# Replacements in a minibinder against a SnoaL-like domain-containing protein

The target was a SnoaL-like domain-containing protein from Actinomycetes.

Target sequence: MKSAGNRAAFETFVDLFYTQKRVADAFAYLVSDRYIQHNPTIADGPAAAIEMLAPKFDESPDASFEVQRILVDEDLAMVHVKASRPGAPDAAVADIYRFEDGRIVEHWDVLQQVPVHAAHDHPMF

Starting binder sequence: SRKAAINLAKYFIIDYLEDPEIPFERISLIINYKYDKGSPEAKKAKKEYKEKLKKIKVEDLKKLLEVLEKR

This is the structural model for those sequences.
Amino acid sequence: MKSAGNRAAFETFVDLFYTQKRVADAFAYLVSDRYIQHNPTIADGPAAAIEMLAPKFDESPDASFEVQRILVDEDLAMVHVKASRPGAPDAAVADIYRFEDGRIVEHWDVLQQVPVHAAHDHPMF
Amino acid sequence: SRKAAINLAKYFIIDYLEDPEIPFERISLIINYKYDKGSPEAKKAKKEYKEKLKKIKVEDLKKLLEVLEKR
Repeated sequence: MKSAGNRAAFETFVDLFYTQKRVADAFAYLVSDRYIQHNPTIADGPAAAIEMLAPKFDESPDASFEVQRILVDEDLAMVHVKASRPGAPDAAVADIYRFEDGRIVEHWDVLQQVPVHAAHDHPMF
Repeated sequence: SRKAAINLAKYFIIDYLEDPEIPFERISLIINYKYDKGSPEAKKAKKEYKEKLKKIKVEDLKKLLEVLEKR
């Protein structure tokens, strides 16, 4: 029951944030003021994340974030994203979020650029 | 999308019914991004939004939430 409610809210958040690139709207919708940030380049709180991320999305209209997978288990949610922009290698992003009381309160991420050389023909996505 | 709009409305109503200050603080994130934080434009936008929030009838929100929960 809690996972189902968190999943529905998270899918809307993912659509706003990644598909539509509406960072401030997504954060105002679902992100708590107690947002704990583990990305070392971004400070705690939703305002710091908006200030860091929203201008980058606004300045890159041709960038896209294709959702590959969404996983939700209890209070943890993860979105696996293919990030693309012209003139740069694609990147795989995993964004991990923790819910408390139906709101996002914590974030981790990992990023890996698509390498020039691969050991096989399988896509990274 | 229609699903996203329903979810946005539900979450706004839940916040408002707990405390109208909550949705005010959330919209302030958007206003502060759109305008310089602390500017006359930001202050005016926040004041206007706060006045709109005060006009909302709680009983109408409760009825709307009941309808949205059936979807």

All structures and outcomes here were computed predictions, not laboratory measurements.

## Round 1: Y11L

Y11L, in the binder's first helix, was predicted to impair binding relative to the starting design, which remained the reference. Y11 had rested against target A9, Y29, L30 and R103, whereas the leucine variant could not be placed reliably. In this background, the binder may have depended on the broad surface of the ring.

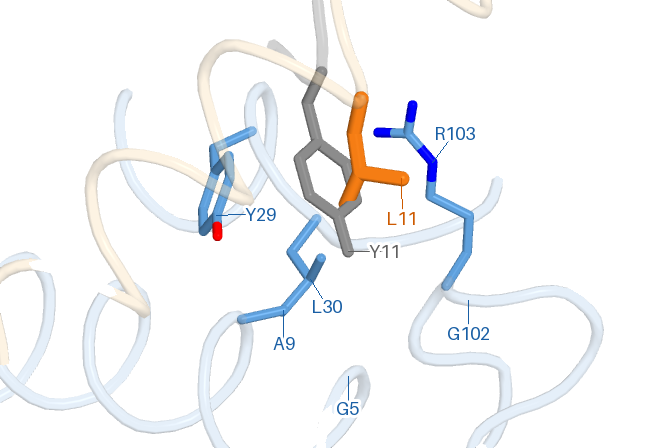
Y11L laid onto the earlier pose, with the old side chain gray, the new one orange and target residues, including A9, Y29, L30 and R103, blue. The close-ups each come from a single predicted structure, whose polar contacts are dashed; the discussion ignores those that don't recur across predictions.

## Round 2: I27A

With I27A, in the second helix, predicted binding was stronger, and the variant became the reference. Neither isoleucine nor alanine kept a lasting contact with the target, so the contacts did not explain the gain.

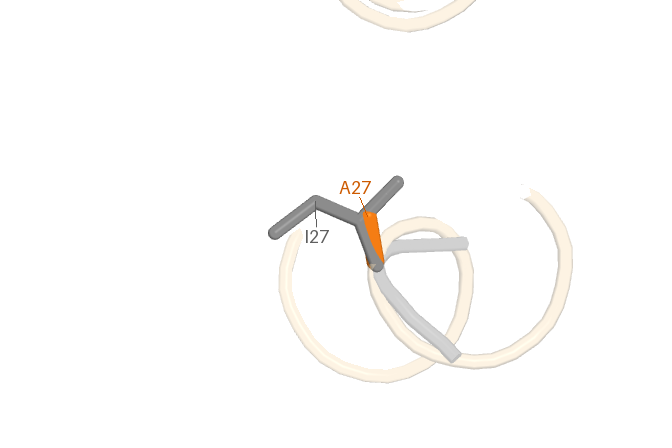
I27A, with no target residue near enough to be drawn.

## Round 3: L8F

The first-helix replacement L8F was inferior by the score and was dropped. L8 had lain against target Y29, but with phenylalanine the binding arrangement became uncertain. A rigid ring may have fitted this space less well than the smaller, more adaptable leucine.

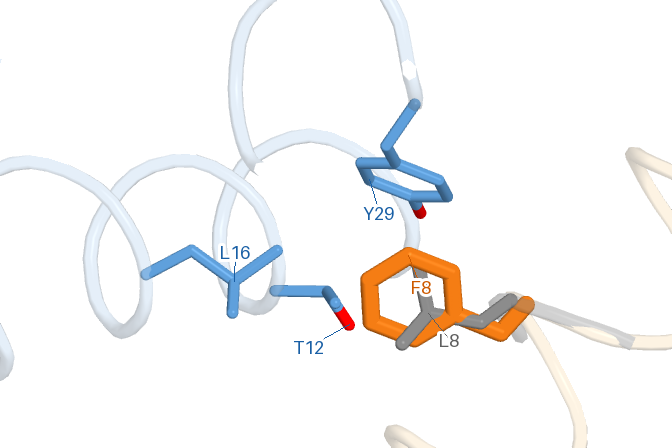
L8F beside target T12, L16 and Y29.

## Round 4: L29R

L29R, in the second helix, made predicted binding much weaker and was not kept. Leucine had covered a nonpolar patch formed by target P46, A47 and I50, and no dependable complex emerged with arginine. That patch probably offered little to compensate for burying a charge.

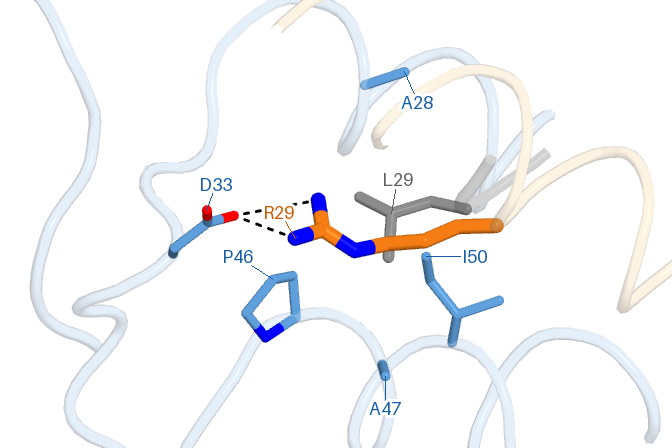
L29R with target A28, D33, P46, A47 and I50.

## Round 5: A4E/Y11F

The modelled interface deteriorated sharply with the first-helix pair A4E/Y11F, and the reference stood. Binder A4 had only grazed target T12, while Y11 had contacted target M1, A9, Y29, L30 and R103 and made a backbone hydrogen bond to R103. The variant's placement was uncertain. The added charge, the missing tyrosine hydroxyl or both could have been responsible.

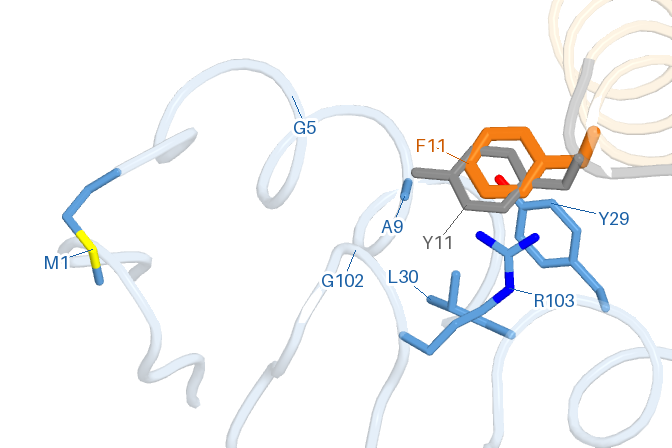
Y11F among target M1, A9, Y29, L30 and R103.

## Round 6: K37P

K37P, in a binder loop, was predicted to be harmful and was discarded. K37 had formed a salt bridge with target E51 in the starting design but had no persistent partner in the reference, so a lost contact did not explain the result. The variant lacked a reliable pose, perhaps because proline restricted the loop's backbone.

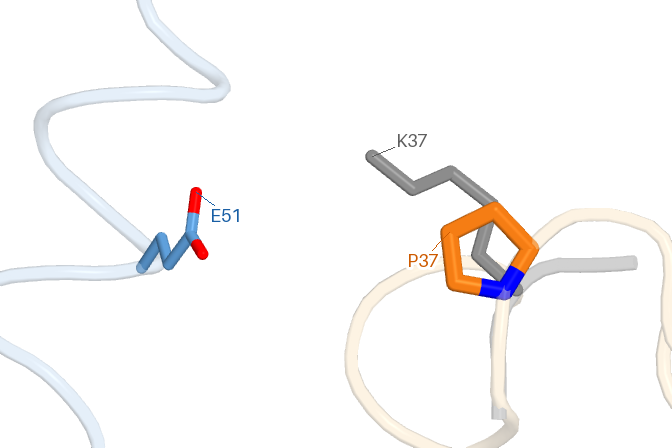
K37P near target E51.

## Round 7: Y11F/Y33Q

Y11F/Y33Q replaced a tyrosine in each helix and was far inferior by the score, so neither replacement was retained. Binder Y11 had occupied the site around target L30 and R103. Binder Y33 had lain across target I50, A54, P55 and D58, hydrogen bonding to D58 and the backbone of A54. The variant could not be positioned with confidence. Glutamine probably could not reproduce the ring's packing, but its effect was not separated from that of Y11F.

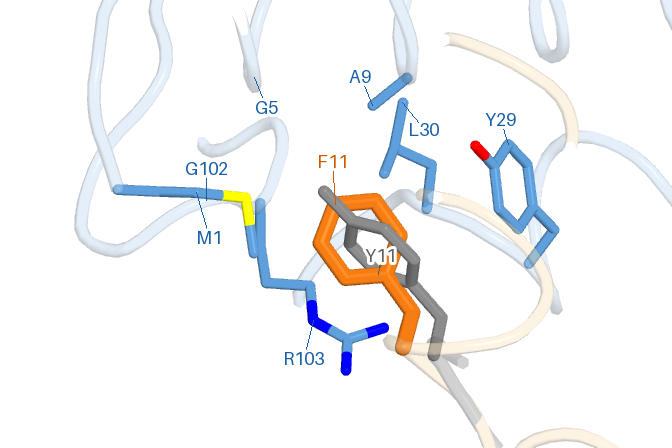
Y11F laid onto the earlier pose, with target M1, A9, Y29, L30 and R103.

## Round 8: A4L/L8D

Predicted binding was much weaker with A4L/L8D, both in the first helix, and the pair was dropped. Binder A4 had brushed target T12 and binder L8 had leaned on target Y29, but the variant gave no trustworthy arrangement. Aspartate in a hydrophobic contact was a plausible cause, although the added bulk at position 4 may also have mattered.

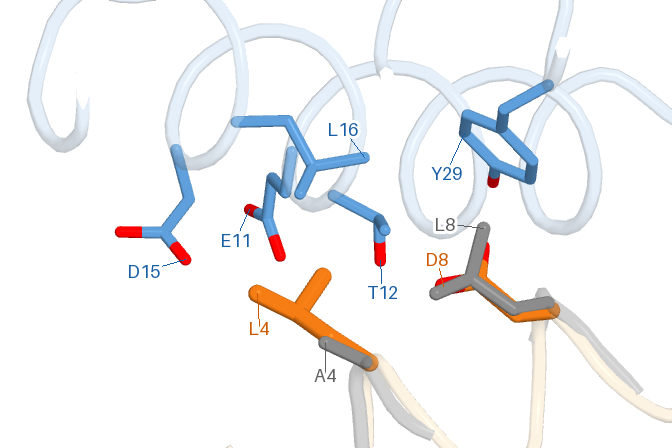
A4L/L8D laid onto the earlier pose, with target E11, T12, D15, L16 and Y29.

## Round 9: D15A/I30N

D15A/I30N, one replacement in each helix, was predicted to impair binding severely and left the reference unchanged. Binder D15 had formed a salt bridge with target R103, and binder I30 had sat against target A24, D25 and A28. The new complex was too uncertain to interpret. Losing either the charge pair or the nonpolar packing could have accounted for the decline.

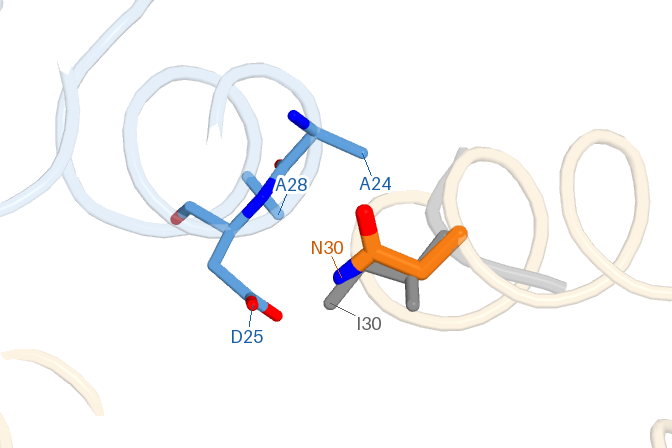
I30N laid onto the earlier pose, with target A24, D25 and A28.

## Round 10: A4T

The modelled interface improved with A4T, in the first helix, which joined I27A in the reference. Where alanine had scarcely reached target T12, threonine packed against target T12 and L16 and hydrogen bonded to target D15. Its methyl and hydroxyl groups apparently suited a spot where nonpolar surface bordered an acidic side chain.

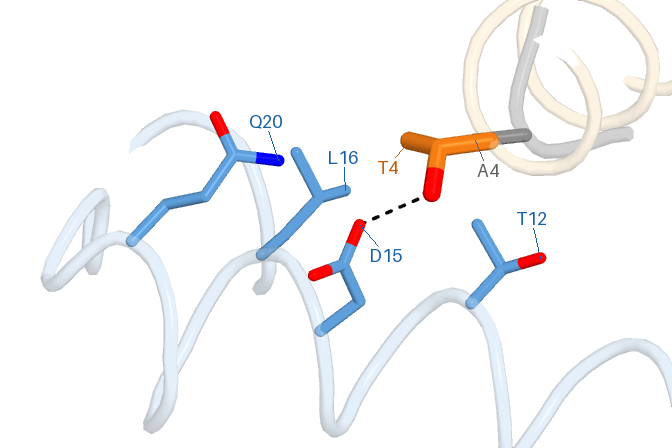
A4T beside target T12, D15, L16 and Q20.

## Round 11: S28D

S28D, in the second helix, was predicted to be very harmful and was not kept. Neither residue consistently touched the target, leaving no explanation in the contacts. Aspartate is generally unfavorable in the middle of a helix, so an effect on the binder's own fold was possible.

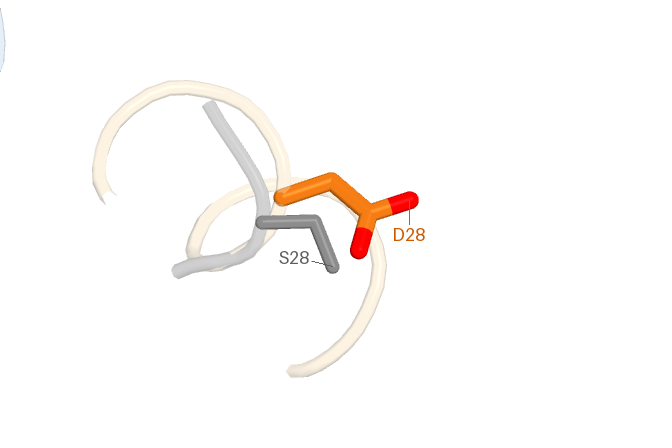
S28D, with no target residue within drawing range.

## Round 12: Y11D

With Y11D, in the first helix, predicted binding was far weaker, and the reference held. Tyrosine had spread over target M1, A9, Y29, L30 and R103, while the aspartate variant found no convincing position. Although aspartate can pair with arginine, this site appeared to need nonpolar surface more than a negative charge.

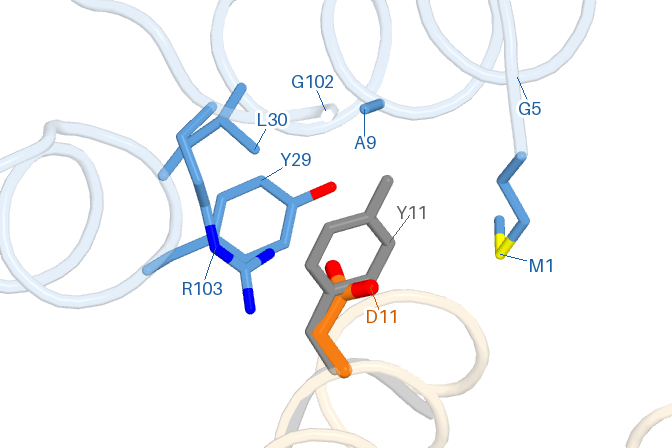
Y11D laid onto the earlier pose, with target M1, A9, Y29, L30 and R103.

## Round 13: Y11L

Y11L, now made on the A4T/I27A background, was predicted to improve binding and entered the reference. Leucine kept the tyrosine's contacts with target L30 and R103 but gave up target M1, A9 and Y29. Elsewhere, binder L8 gained target T12, and binder R26 and I30 reached target Y29. Packing was lost between binder T4 and target T12, and between binder L29 and target I50.

The smaller side chain may have let the helices settle differently around target Y29. The same replacement had been inferior in round 1, so its value depended on A4T, I27A or both.

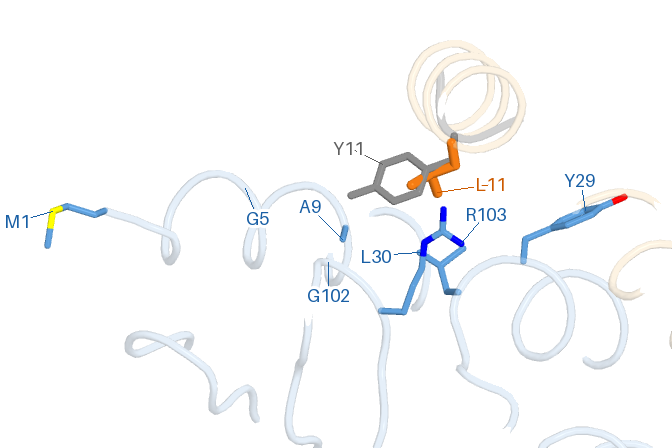
Y11L among target M1, A9, Y29, L30 and R103.

## Round 14: L8F

When L8F was repeated on this reference, the modelled interface deteriorated greatly, and leucine stayed. L8 had touched target T12, L16 and Y29, whereas phenylalanine retained only L16 and Y29. Together with round 3, this suggested that the site required a particular shape as well as hydrophobicity.

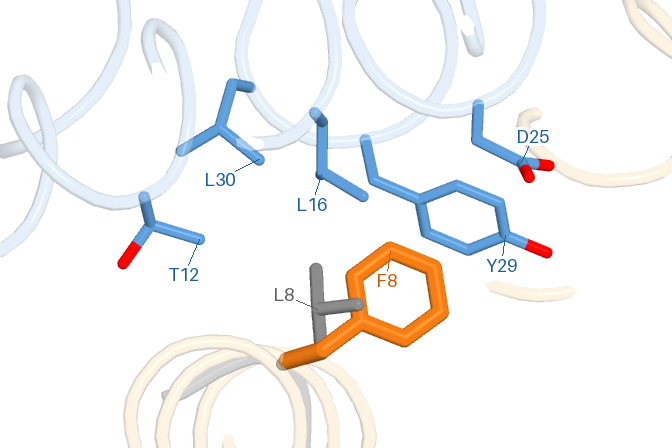
L8F with target T12, L16, D25, Y29 and L30.

## Round 15: A5E/I30V

A5E/I30V, spanning both helices, was superior by the score, and both replacements were carried forward. Binder A5 had had no regular partner, but glutamate formed a salt bridge with target R22. At binder position 30, valine kept target A24 and Y29 while losing D25 and A28. The new charge pair was a plausible source of the gain, but neither replacement was tested alone.

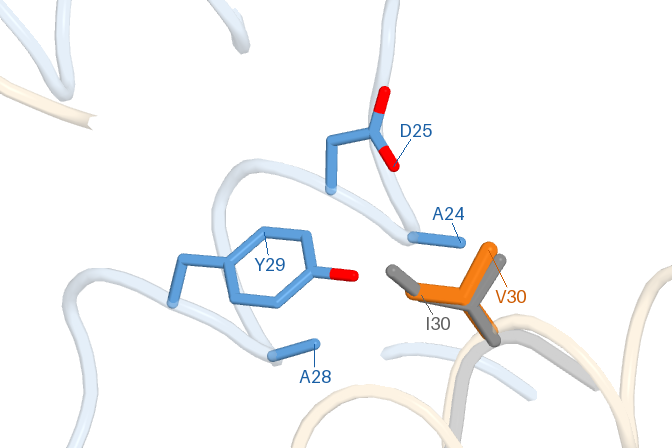
I30V beside target A24, D25, A28 and Y29.

## Round 16: D15Q/R26W

D15Q/R26W, in the first and second helices respectively, made predicted binding much weaker and was discarded. Binder D15 had paired with target R103. Binder R26 had hydrogen bonded to the backbone of target A28 and V31 and rested on A28 and Y29, despite lying near the like charge of R103. The variant had no reliable placement. Any relief of repulsion was presumably outweighed by the lost salt bridge, the lost hydrogen bonds or tryptophan's bulk.

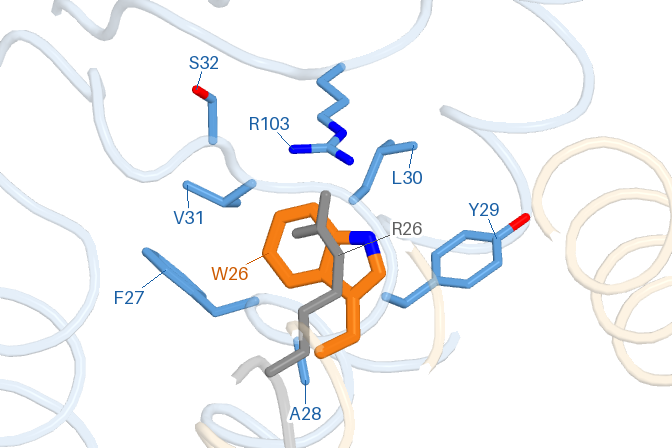
R26W with target A28, Y29, V31 and R103.

## Round 17: L29E

The second-helix replacement L29E was predicted to be highly harmful and was not retained. Leucine had contacted target A28, P46 and A47. With glutamate the binder shifted, placing the new side chain against target R103 and near the like charge of target D33. Binder L11 gained target A8 and A9, while binder S1 lost its hydrogen bonding to target D15 and binder T4 left target L16. As with arginine, a charge seemed incompatible with the nonpolar patch.

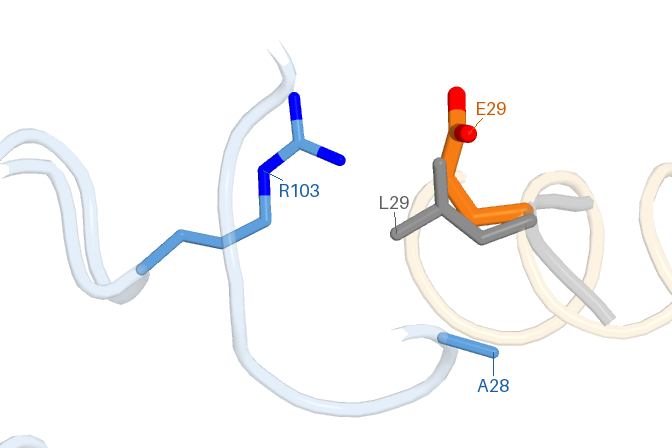
L29E with the old binder laid onto the new pose, showing target A28 and R103.

## Round 18: L29A

L29A was far inferior by the score, and leucine again stayed. Alanine only skimmed target A28 and no longer reached P46 or A47. Binder R26 also lost its packing against target A28 and its hydrogen bond to the V31 backbone, and binder L11 lost its packing against target R103. Being nonpolar was apparently not enough without the length to reach the patch.

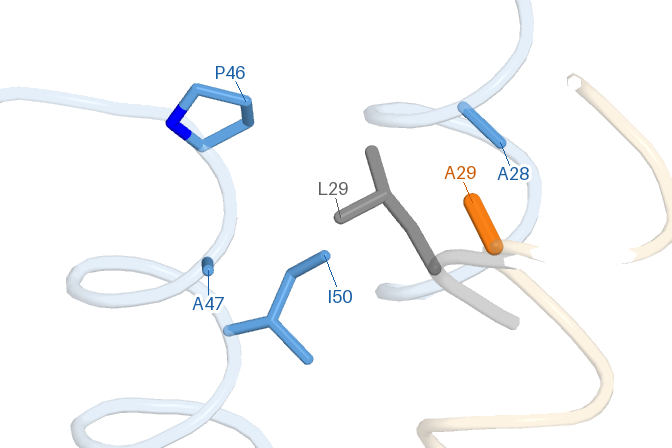
L29A with target A28, P46, A47 and I50.

## The final design: A4T/A5E/Y11L/I27A/I30V

The reference from round 15 was the best overall, with a confidently modelled interface and much stronger predicted binding than the starting design.

Final binder sequence: SRKTEINLAKLFIIDYLEDPEIPFERASLVINYKYDKGSPEAKKAKKEYKEKLKKIKVEDLKKLLEVLEKR

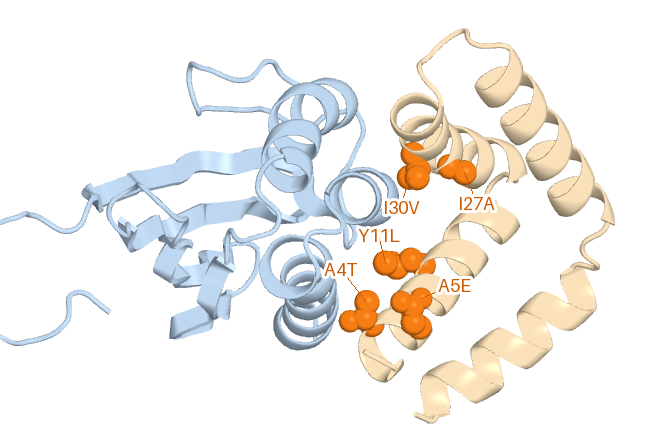
The whole final complex, with the target pale blue, the binder pale orange and side chains that differ from the start as orange spheres.

## What the predictions favored against this target

On the binder's first helix, the predictions favored leucine at position 8, against target T12, L16 and Y29, and a hydrophobic residue at position 11, against target L30 and R103. Leucine surpassed tyrosine there only in the background carrying A4T/I27A. Polar contacts flanked this core: binder S1 and T4 hydrogen bonded to target D15, and binder N7 to target T12. Binder K3, E5 and D15 supplied opposite charges to target E11, R22 and R103, respectively. Of these polar residues, only T4 was tested by a single replacement.

On the second helix, they favored a nonpolar side chain of leucine's reach at position 29, facing target A28, P46 and A47, and alanine over isoleucine at position 27. The best design also had a compact V30 against target A24 and Y29, R26 donating hydrogen bonds to the target backbone, and Y33 combining ring packing on target I50, A54 and P55 with a hydrogen bond to D58. Positions 26, 30 and 33 were changed only in paired replacements, so their requirements were less certain.

The predictions disfavored charge or truncation at binder position 29, phenylalanine at 8 and aspartate at 11. They also disfavored aspartate at 28 and proline at 37, so even positions without lasting target contacts could not be changed freely.